The target is UPF0235 protein GX369_00725, from Archaea: MALSTVLRTVQGGTEIDIMVTPNAKEPSIGEVDEWRHRLAIKVRAVPSEGRANREVCKLLQDILGQKVEILRGALDRHKTIMVPLEEDEVREKLEEALAQRR

The starting binder is an antibody Fv: VH: QVQLQQSGPRLVRPSQTLSLTCAISGDSSSGTIIFWSWIRQSPSRGLEWLGRTLVKGERKNEYAVSVKSRITVNPDTSRNQFTLQLNSVTPEDTALYYCARSSFRRGKGAFQYWGQGTLVTVSS VL: QSALTQPASVSGSPGQSITISCTGTSSFDERHFKVTWYQQHPDKAPKVLLYYNSNRPSGVSSRFSGSKSGNTASLTISGLQAEDQADYHCSSVGKGLREVFGGGTKLTVL

Backbone model:
């Protein structure tokens, strides 16, 4: 349910609205922020560095099994990610990842 | 400045393979995910998307259900071109064939760039 | 039979406004139903007029506008001009990320 508010189907794939949280020990996905409609993504680096963007894309690629692209917010904590997968497939993979986190 | 130039035969006999090539120039979209597609048009069916290949990512081809048993789209990223192969053609495959390019950064995947079109006739 | 239904033809006089509809079958989730509109003049490739229902690319006249209600998208052409006489196509994404085109609408400017 909550994930449906952060995903949007477009031609050829799915957009994902995220919010980057810095200073984590490990990159991970976090909870959906119901008020902002963004999926929390934790990274080690600050969000404005190229390193943080690489961490976001690698984390999501590992979860989703496909290359992702940052469409908006490259220099912002609030980012929009694109992945060429169906929305249902994206939701299922994100749900699996959320269920597995500690 | 993206331009798509098509080439290939305009007459194909029934049961043979239709083969077309699309060469892309002026595309400097570094770092973005791009799709290369084939679309055809006929008076009876209008525009019909046939399939696409993903450029710059895990290999991924999607094909229209109506042709998926007969179609192959092959990218050649080193030459910045791609081909359509449609096997076992019949007169129903007579159409104006277009190649097209799309990306997510502009137009949210819309087909913004099209080749010039190739009218392919399938007949004896 | 296309999963996107358009009227076969529409006509209008110069200066009038006309609307062309594009309706998706129940296989489309109306919350995520988004269309791209193309204009096609004879012997030319289609050209994007609007994407994501209502976004207008650079170089497209503001006389072209779009909206959506449920599974029906609408293209509106205001201030109709002779050069607007063309075929108009809608497209959307279906199951499996497969692209779908409507049957097309021939616009005649009287």

The site spans three stretches of the target: the turn around Gln11 and Gly12, the segment from Gln66 to Leu71, and the run from Met82 to Glu89, which begins hydrophobic and ends acidic. Binder residues are marked VH or VL, and all others belong to the target. Numbering is sequential along each chain.

Every structure and outcome here comes from a model's prediction, not from an experiment. Each design is built on and compared with the baseline, the best design so far.

## Design 1: VL 97

VL Leu97 rests against the target's Gly12, Gly13, Leu85 and Glu86. Is VL Leu97 to Phe a favourable replacement?

Prediction: No, it is strongly unfavourable. The model cannot place the binder with confidence, perhaps because a rigid ring fits poorly where leucine sits.

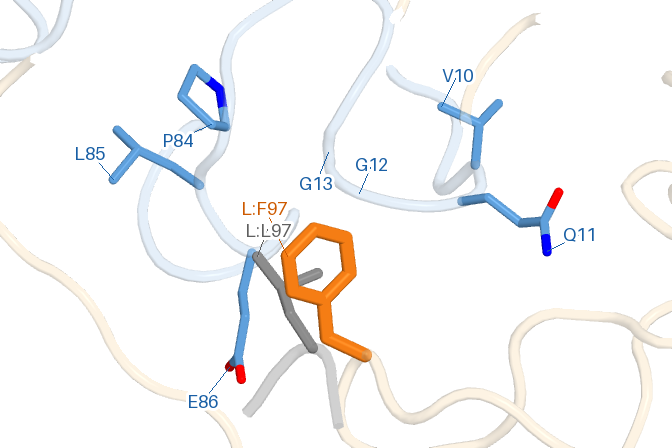
VL Leu97 to Phe, with the old side chain gray, the new one orange, and target residues Val10 to Gly13 and Pro84 to Glu86 blue. These views use one predicted model apiece and draw its polar contacts as dashes; the discussion ignores those that don't recur across predictions.

## Design 2: VL 97 and 99

VL Glu99 hydrogen-bonds to the target's Gln11. Does VL Glu99 to Met, together with VL Leu97 to Phe, reduce the predicted affinity?

Prediction: Yes, it does, and again no reliable pose emerges. The loss is milder than with VL Phe97 alone, hinting that glutamate is not ideal at VL 99.

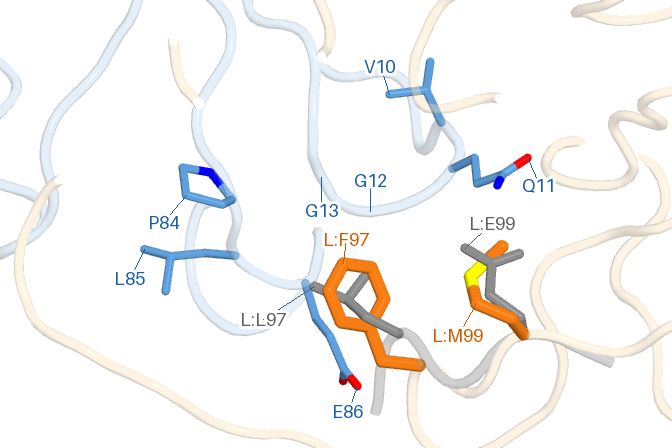
VL Leu97 to Phe and VL Glu99 to Met, with target residues Val10 to Gly13 and Pro84 to Glu86.

## Design 3: VH 56 and VL 99

VH Lys56 grazes Lys67, while VL Glu99 bonds to Gln11. Good or bad for binding: VH Lys56 to Asn with VL Glu99 to Gln?

Prediction: Good, and both replacements enter the baseline. VH Asn56 makes a backbone hydrogen bond to Lys67. VL Gln99 keeps the Gln11 bond, adds one to its backbone and packs against it. Other gains include a salt bridge from VH Lys60 to Glu89. Neutral amides may suit both spots, though their contributions cannot be separated.

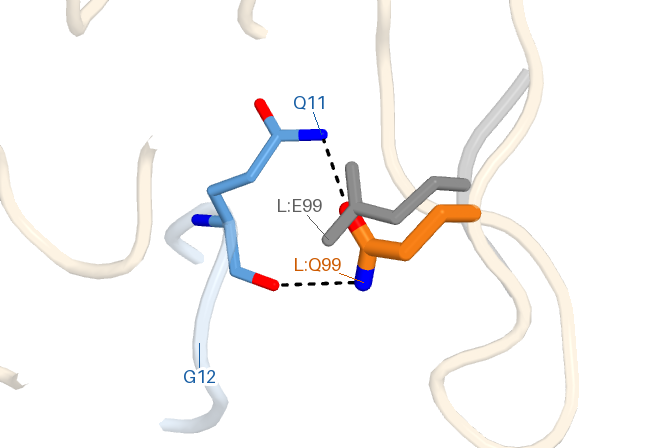
VL Glu99 to Gln, with target Gln11 and Gly12.

## Design 4: VH 35 and VL 32

VH Phe35 lies against Gly12 and Pro84. VL His32 touches Thr9 and hydrogen-bonds to Glu87. Does a design with VH Phe35 to Arg and VL His32 to Thr bind more tightly?

Prediction: No, binding is far weaker, and the pose is uncertain. Putting a charge against a nonpolar patch may be costly, as may shortening VL 32.

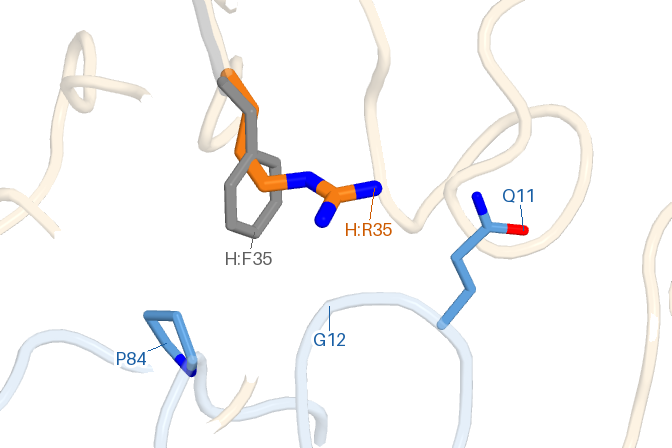
VH Phe35 to Arg, with target Gln11, Gly12 and Pro84.

## Design 5: VH 32 and 33

VH Thr32 brushes Glu69. VH Ile33 contacts Lys67, Val68 and Pro84, and its backbone bonds to Glu69. Should VH Thr32 to Val with VH Ile33 to Tyr bind worse than the baseline?

Prediction: Yes, far worse. VH Val32 meets Glu69, and VH Tyr33 keeps the old contacts while adding hydrogen bonds to Gln66 and the Lys67 backbone. However, VH Phe35 leaves Pro84, and VH Asn56 and VH Glu58 lose backbone bonds to the target. The larger ring may gain its contacts at its neighbours' expense.

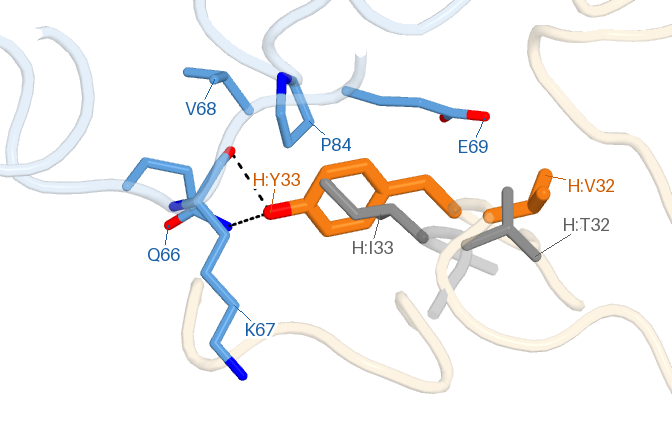
VH Ile33 to Tyr and VH Thr32 to Val, with target Gln66 to Glu69 and Pro84.

## Design 6: VL 96

VL Gly96 hydrogen-bonds through its backbone to Glu86. Is VL Gly96 to Ala a favourable change?

Prediction: Yes, and it joins the baseline. The same bond persists and VH Lys60 loses its salt bridge to Glu89, so the contacts do not explain the gain. Alanine, being less flexible than glycine, may steady the loop.

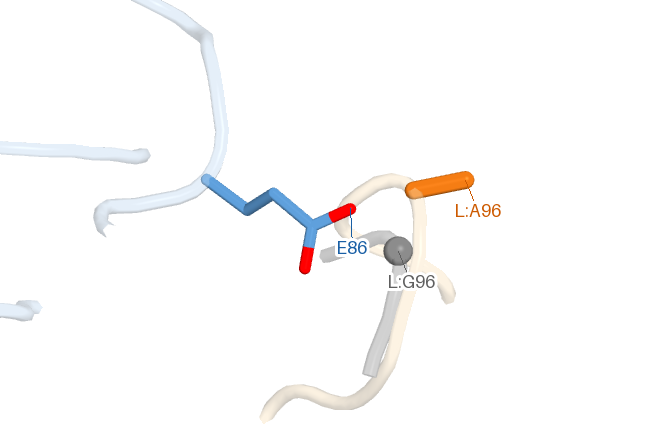
VL Gly96 to Ala, with target Glu86.

## Design 7: VH 33 and 105

VH Arg105 forms a salt bridge with Glu69, bonds to the Ile70 backbone and leans on Leu71. VH Ile33 still contacts Lys67, Val68, Glu69 and Pro84. Does VH Ile33 to Tyr with VH Arg105 to Lys lower the expected affinity?

Prediction: Yes, sharply, leaving no dependable pose to inspect. Tyrosine may crowd its neighbours, and lysine offers fewer hydrogen-bond donors than arginine.

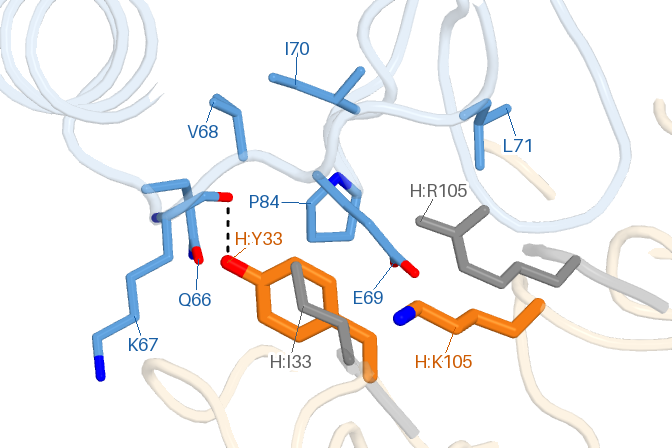
VH Ile33 to Tyr and VH Arg105 to Lys, with target Gln66 to Leu71 and Pro84.

## Design 8: VH 105 and VL 34

VH Arg105 holds Glu69, Ile70 and Leu71, whereas VL Lys34 only skims Thr9 and Gln11. Is VH Arg105 to Lys with VL Lys34 to Leu good or bad for binding?

Prediction: Very bad. VL Leu34 reaches Val10, but VH Lys105 loses both the salt bridge and the bond to Ile70. Positive charge alone seems insufficient here, although the VL replacement may share the blame.

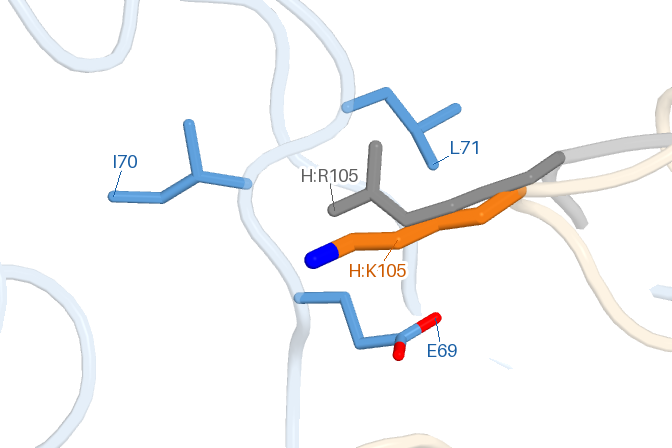
VH Arg105 to Lys, with target Glu69, Ile70 and Leu71.

## Design 9: VH 32 and 104

VH Phe104 spreads across Gly12, Glu69, Leu71, Met82, Val83 and Pro84, while VH Thr32 hardly reaches Glu69. Does VH Thr32 to Ser with VH Phe104 to Leu give tighter binding?

Prediction: Yes, and both are carried forward. VH Ser32 remains peripheral. VH Leu104 keeps Gly12 and Met82 to Pro84 but gives up Glu69 and Leu71. Leucine may fit this hydrophobic patch more comfortably, though neither replacement is tested alone.

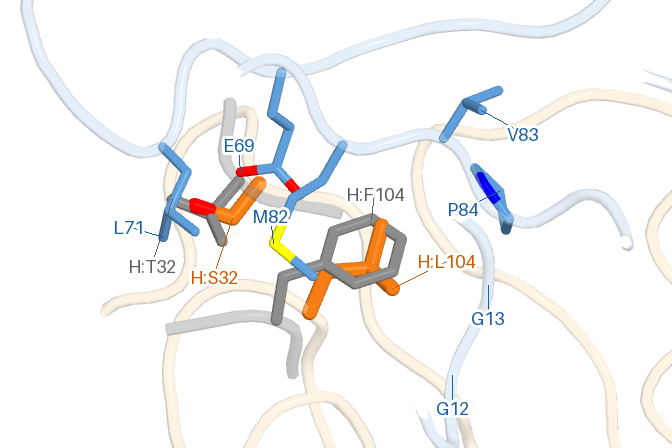
VH Phe104 to Leu and VH Thr32 to Ser, with target Gly12, Gly13, Glu69, Leu71 and Met82 to Pro84.

## Design 10: VH 57 and VL 97

VH Gly57 lightly touches Gln66 and Lys67. VL Leu97 now contacts Gly12, Gly13 and Pro84 to Glu86. Should VH Gly57 to Tyr with VL Leu97 to Met bind worse?

Prediction: Yes, worse than the baseline. VH Tyr57 contacts Gln66, Lys67 and Pro84 and bonds to Glu69, but VH Ile33 loses its packing against Lys67 and Val68. VL Met97 lets go of Pro84 and Leu85. These losses probably outweigh what the tyrosine adds.

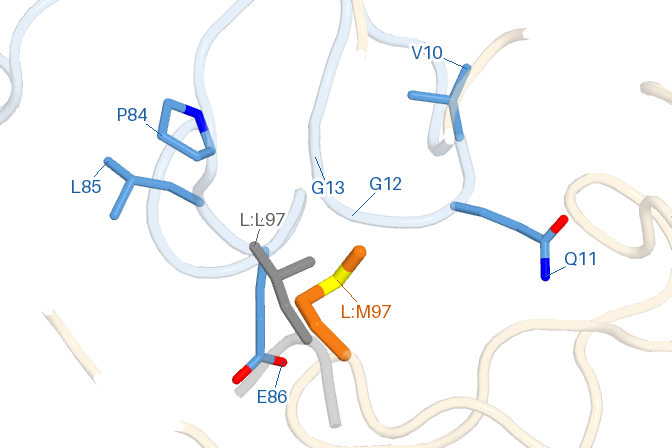
VL Leu97 to Met, with target Val10 to Gly13 and Pro84 to Glu86.

## Design 11: VH 32 and VL 36

VH Ser32 sits just beside Glu69, and VL Thr36 hydrogen-bonds to Gln11. Is VH Ser32 to Glu with VL Thr36 to Tyr favourable?

Prediction: No, it is highly unfavourable. VH Glu32 brings a negative charge close to Glu69. VL Tyr36 presses on Gln11 and bonds to its backbone, while VH Lys108 loses its backbone bond with Gly12. Repulsion and crowding at the turn are both plausible causes.

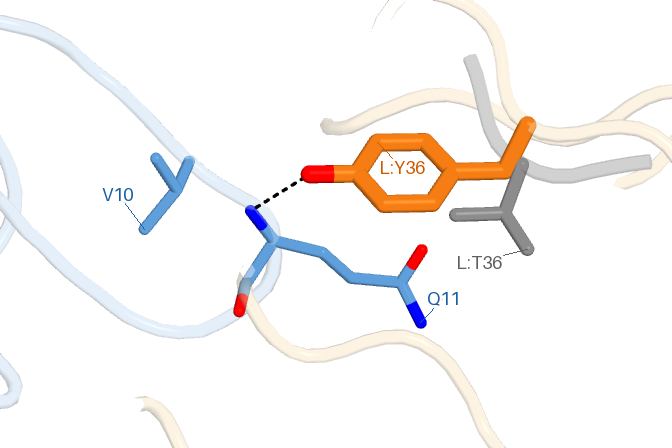
VL Thr36 to Tyr, with target Val10 and Gln11.

## Design 12: VH 105 and VL 97

VH Arg105 bonds to Glu69 and Ile70, and VL Leu97 bridges the Gly12 turn and Pro84 to Glu86. Does VH Arg105 to Tyr with VL Leu97 to Val reduce the modelled affinity?

Prediction: Yes, greatly, and the binder shifts position. VH Tyr105 merely lies against Leu71, and VL Val97 retains only Gly13 and Glu86. Weakening two separate anchors probably unsettles the whole interface.

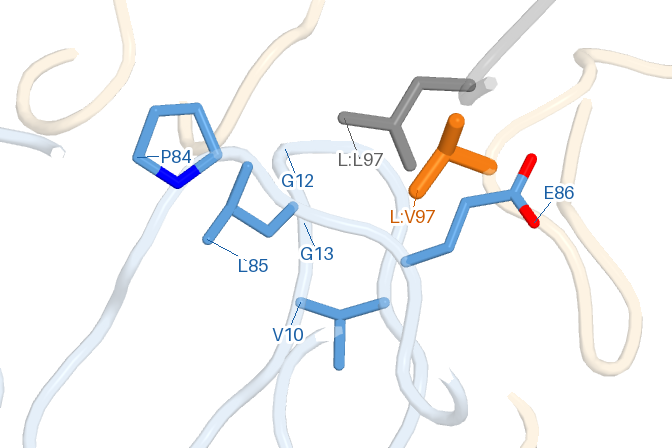
VL Leu97 to Val, with target Val10, Gly12, Gly13 and Pro84 to Glu86.

## Design 13: VL 31 and 34

VL Arg31 bonds to the Ser4 backbone and forms a salt bridge with Glu87. VL Lys34 grazes Thr9 and Gln11. Good or bad for binding: VL Arg31 to Tyr with VL Lys34 to His?

Prediction: Neither, so the baseline stays. VL Tyr31 makes no lasting contact, and VL His34 remains marginal. The arginine's bonds may be worth little, as is common where water competes for polar groups.

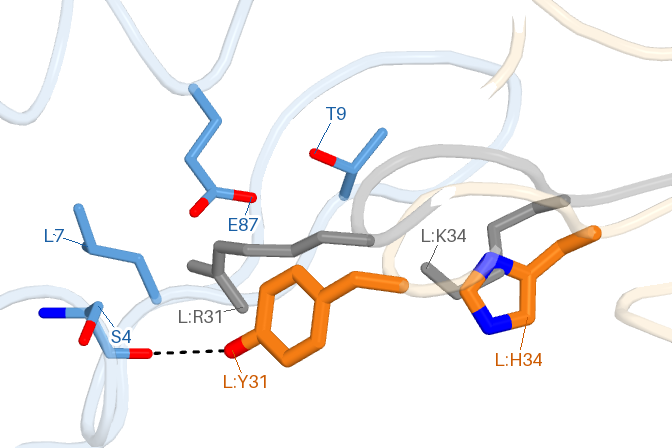
VL Arg31 to Tyr and VL Lys34 to His, with target Ser4, Leu7, Thr9 and Glu87.

## Design 14: VH 108 and VL 32

VH Lys108 touches Val10, pairs backbone to backbone with Gln11 and Gly12, and forms a salt bridge with Glu15, despite lying near Arg72. VL His32 contacts Thr9 and Glu87. Does VH Lys108 to Pro with VL His32 to Arg bind more tightly?

Prediction: No, much more weakly. VL Arg32 bonds to the Thr9 backbone and pairs with Glu87, but VH Pro108 only rests on Gly12. Proline lacks both a charge and a backbone NH, which likely contributes to the loss.

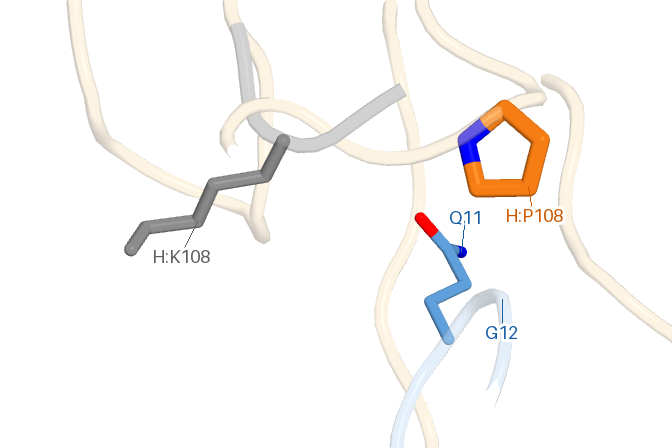
VH Lys108 to Pro, with target Gln11 and Gly12 and the old binder laid onto the new pose.

## Design 15: VH 33 and VL 97

VH Ile33 covers Lys67 to Glu69 and Pro84, while VL Leu97 sits between the Gly12 turn and Pro84 to Glu86. Should VH Ile33 to Val with VL Leu97 to Glu bind worse?

Prediction: Yes, much worse, and the pose changes. VH Val33 keeps only Lys67 and its backbone bond to Glu69. VL Glu97 finds no stable partner, possibly because Glu86 repels it.

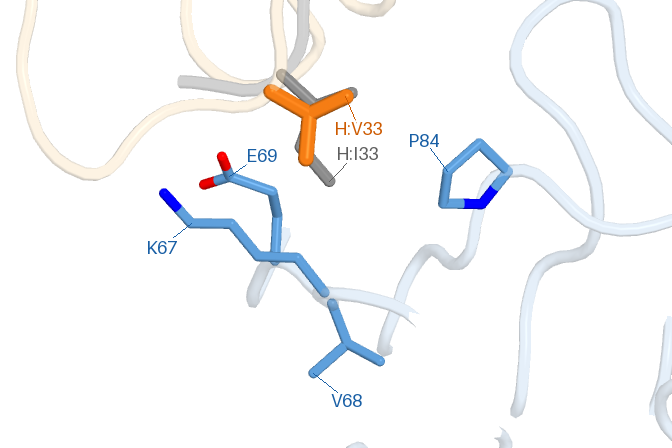
VH Ile33 to Val, with target Lys67, Val68, Glu69 and Pro84.

## Design 16: VH 105 and VL 91

VH Arg105 engages Glu69 and Ile70, and VL Ser91 hydrogen-bonds to Gln11. Is VH Arg105 to Tyr with VL Ser91 to Thr a favourable change?

Prediction: No, it is very unfavourable, with no trustworthy pose. Tyrosine cannot supply the salt bridge, and threonine's extra methyl group may crowd Gln11.

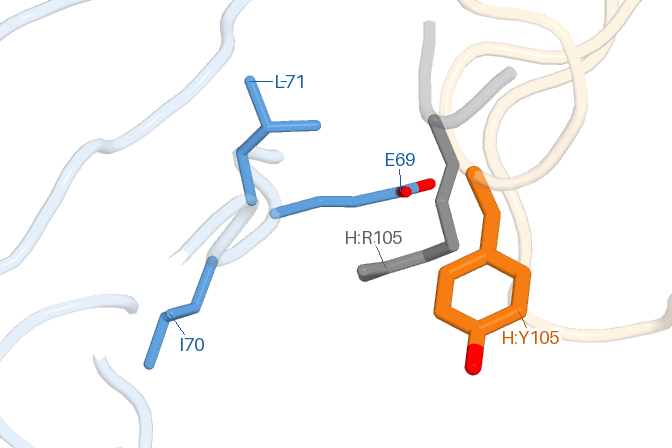
VH Arg105 to Tyr, with target Glu69, Ile70 and Leu71.

## Design 17: VH 31 and VL 97

VH Gly31 bonds through its backbone to Lys67, and VL Leu97 touches Gly12, Gly13 and Pro84 to Glu86. Does VH Gly31 to Thr with VL Leu97 to Tyr reduce the predicted affinity?

Prediction: Yes, by a wide margin. VH Thr31 keeps the backbone bond, but VL Tyr97 has no consistent contact and VH Arg105 loses its bond to Ile70. As in design 1, a ring seems ill suited to VL 97.

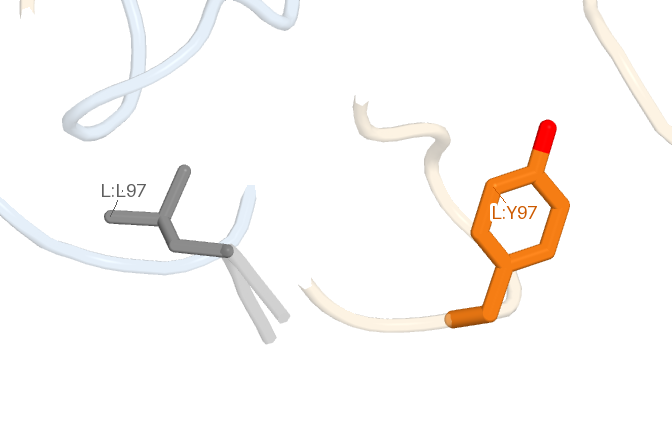
VL Leu97 to Tyr, with the old binder laid onto the new pose and no target residue close enough to draw.

## What the predictions favour

Design 9 is the best overall and is predicted to bind far better than the start. It carries VH Thr32 to Ser, VH Lys56 to Asn, VH Phe104 to Leu, VL Gly96 to Ala and VL Glu99 to Gln.

Its sequence is: VH: QVQLQQSGPRLVRPSQTLSLTCAISGDSSSGSIIFWSWIRQSPSRGLEWLGRTLVNGERKNEYAVSVKSRITVNPDTSRNQFTLQLNSVTPEDTALYYCARSSLRRGKGAFQYWGQGTLVTVSS VL: QSALTQPASVSGSPGQSITISCTGTSSFDERHFKVTWYQQHPDKAPKVLLYYNSNRPSGVSSRFSGSKSGNTASLTISGLQAEDQADYHCSSVGKALRQVFGGGTKLTVL

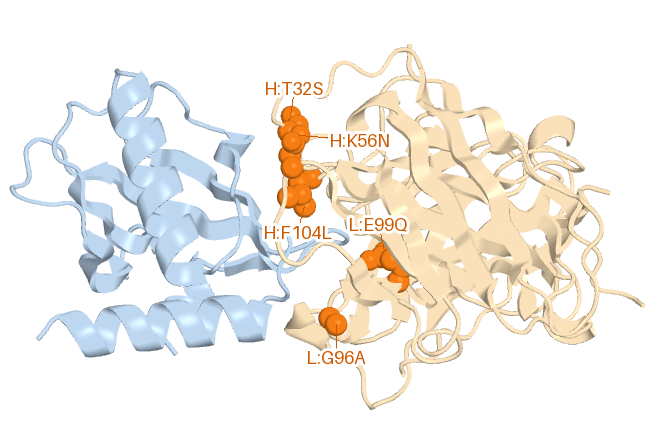
The whole final complex, with the target pale blue, the binder pale orange and the side chains that differ from the start as orange spheres.

The predictions favour a closely fitted hydrophobic centre around the target's Gly12 and Pro84, made of VH Ile33, VH Phe35, VH Leu104 and VL Leu97. Every design that replaces VL Leu97 fares worse.

Around that centre, they favour specific polar partners: VH Arg105 for Glu69 and the Ile70 backbone, and VH Lys108 for Glu15 and the backbone of the turn. Gln11 is best served by neutral hydrogen-bonding side chains, namely VL Thr36, VL Ser91 and VL Gln99. Alanine is preferred to glycine at VL 96, while VL 31 and VL 34 appear more tolerant.

Most replacements come in pairs, so individual blame remains an inference. With that caution, the predictions favour avoiding aromatic rings at VH 33, VL 36 and VL 97, charges in the hydrophobic centre, acidic side chains beside Glu69 or Glu86, proline at VH 108, and lysine or tyrosine in place of VH Arg105.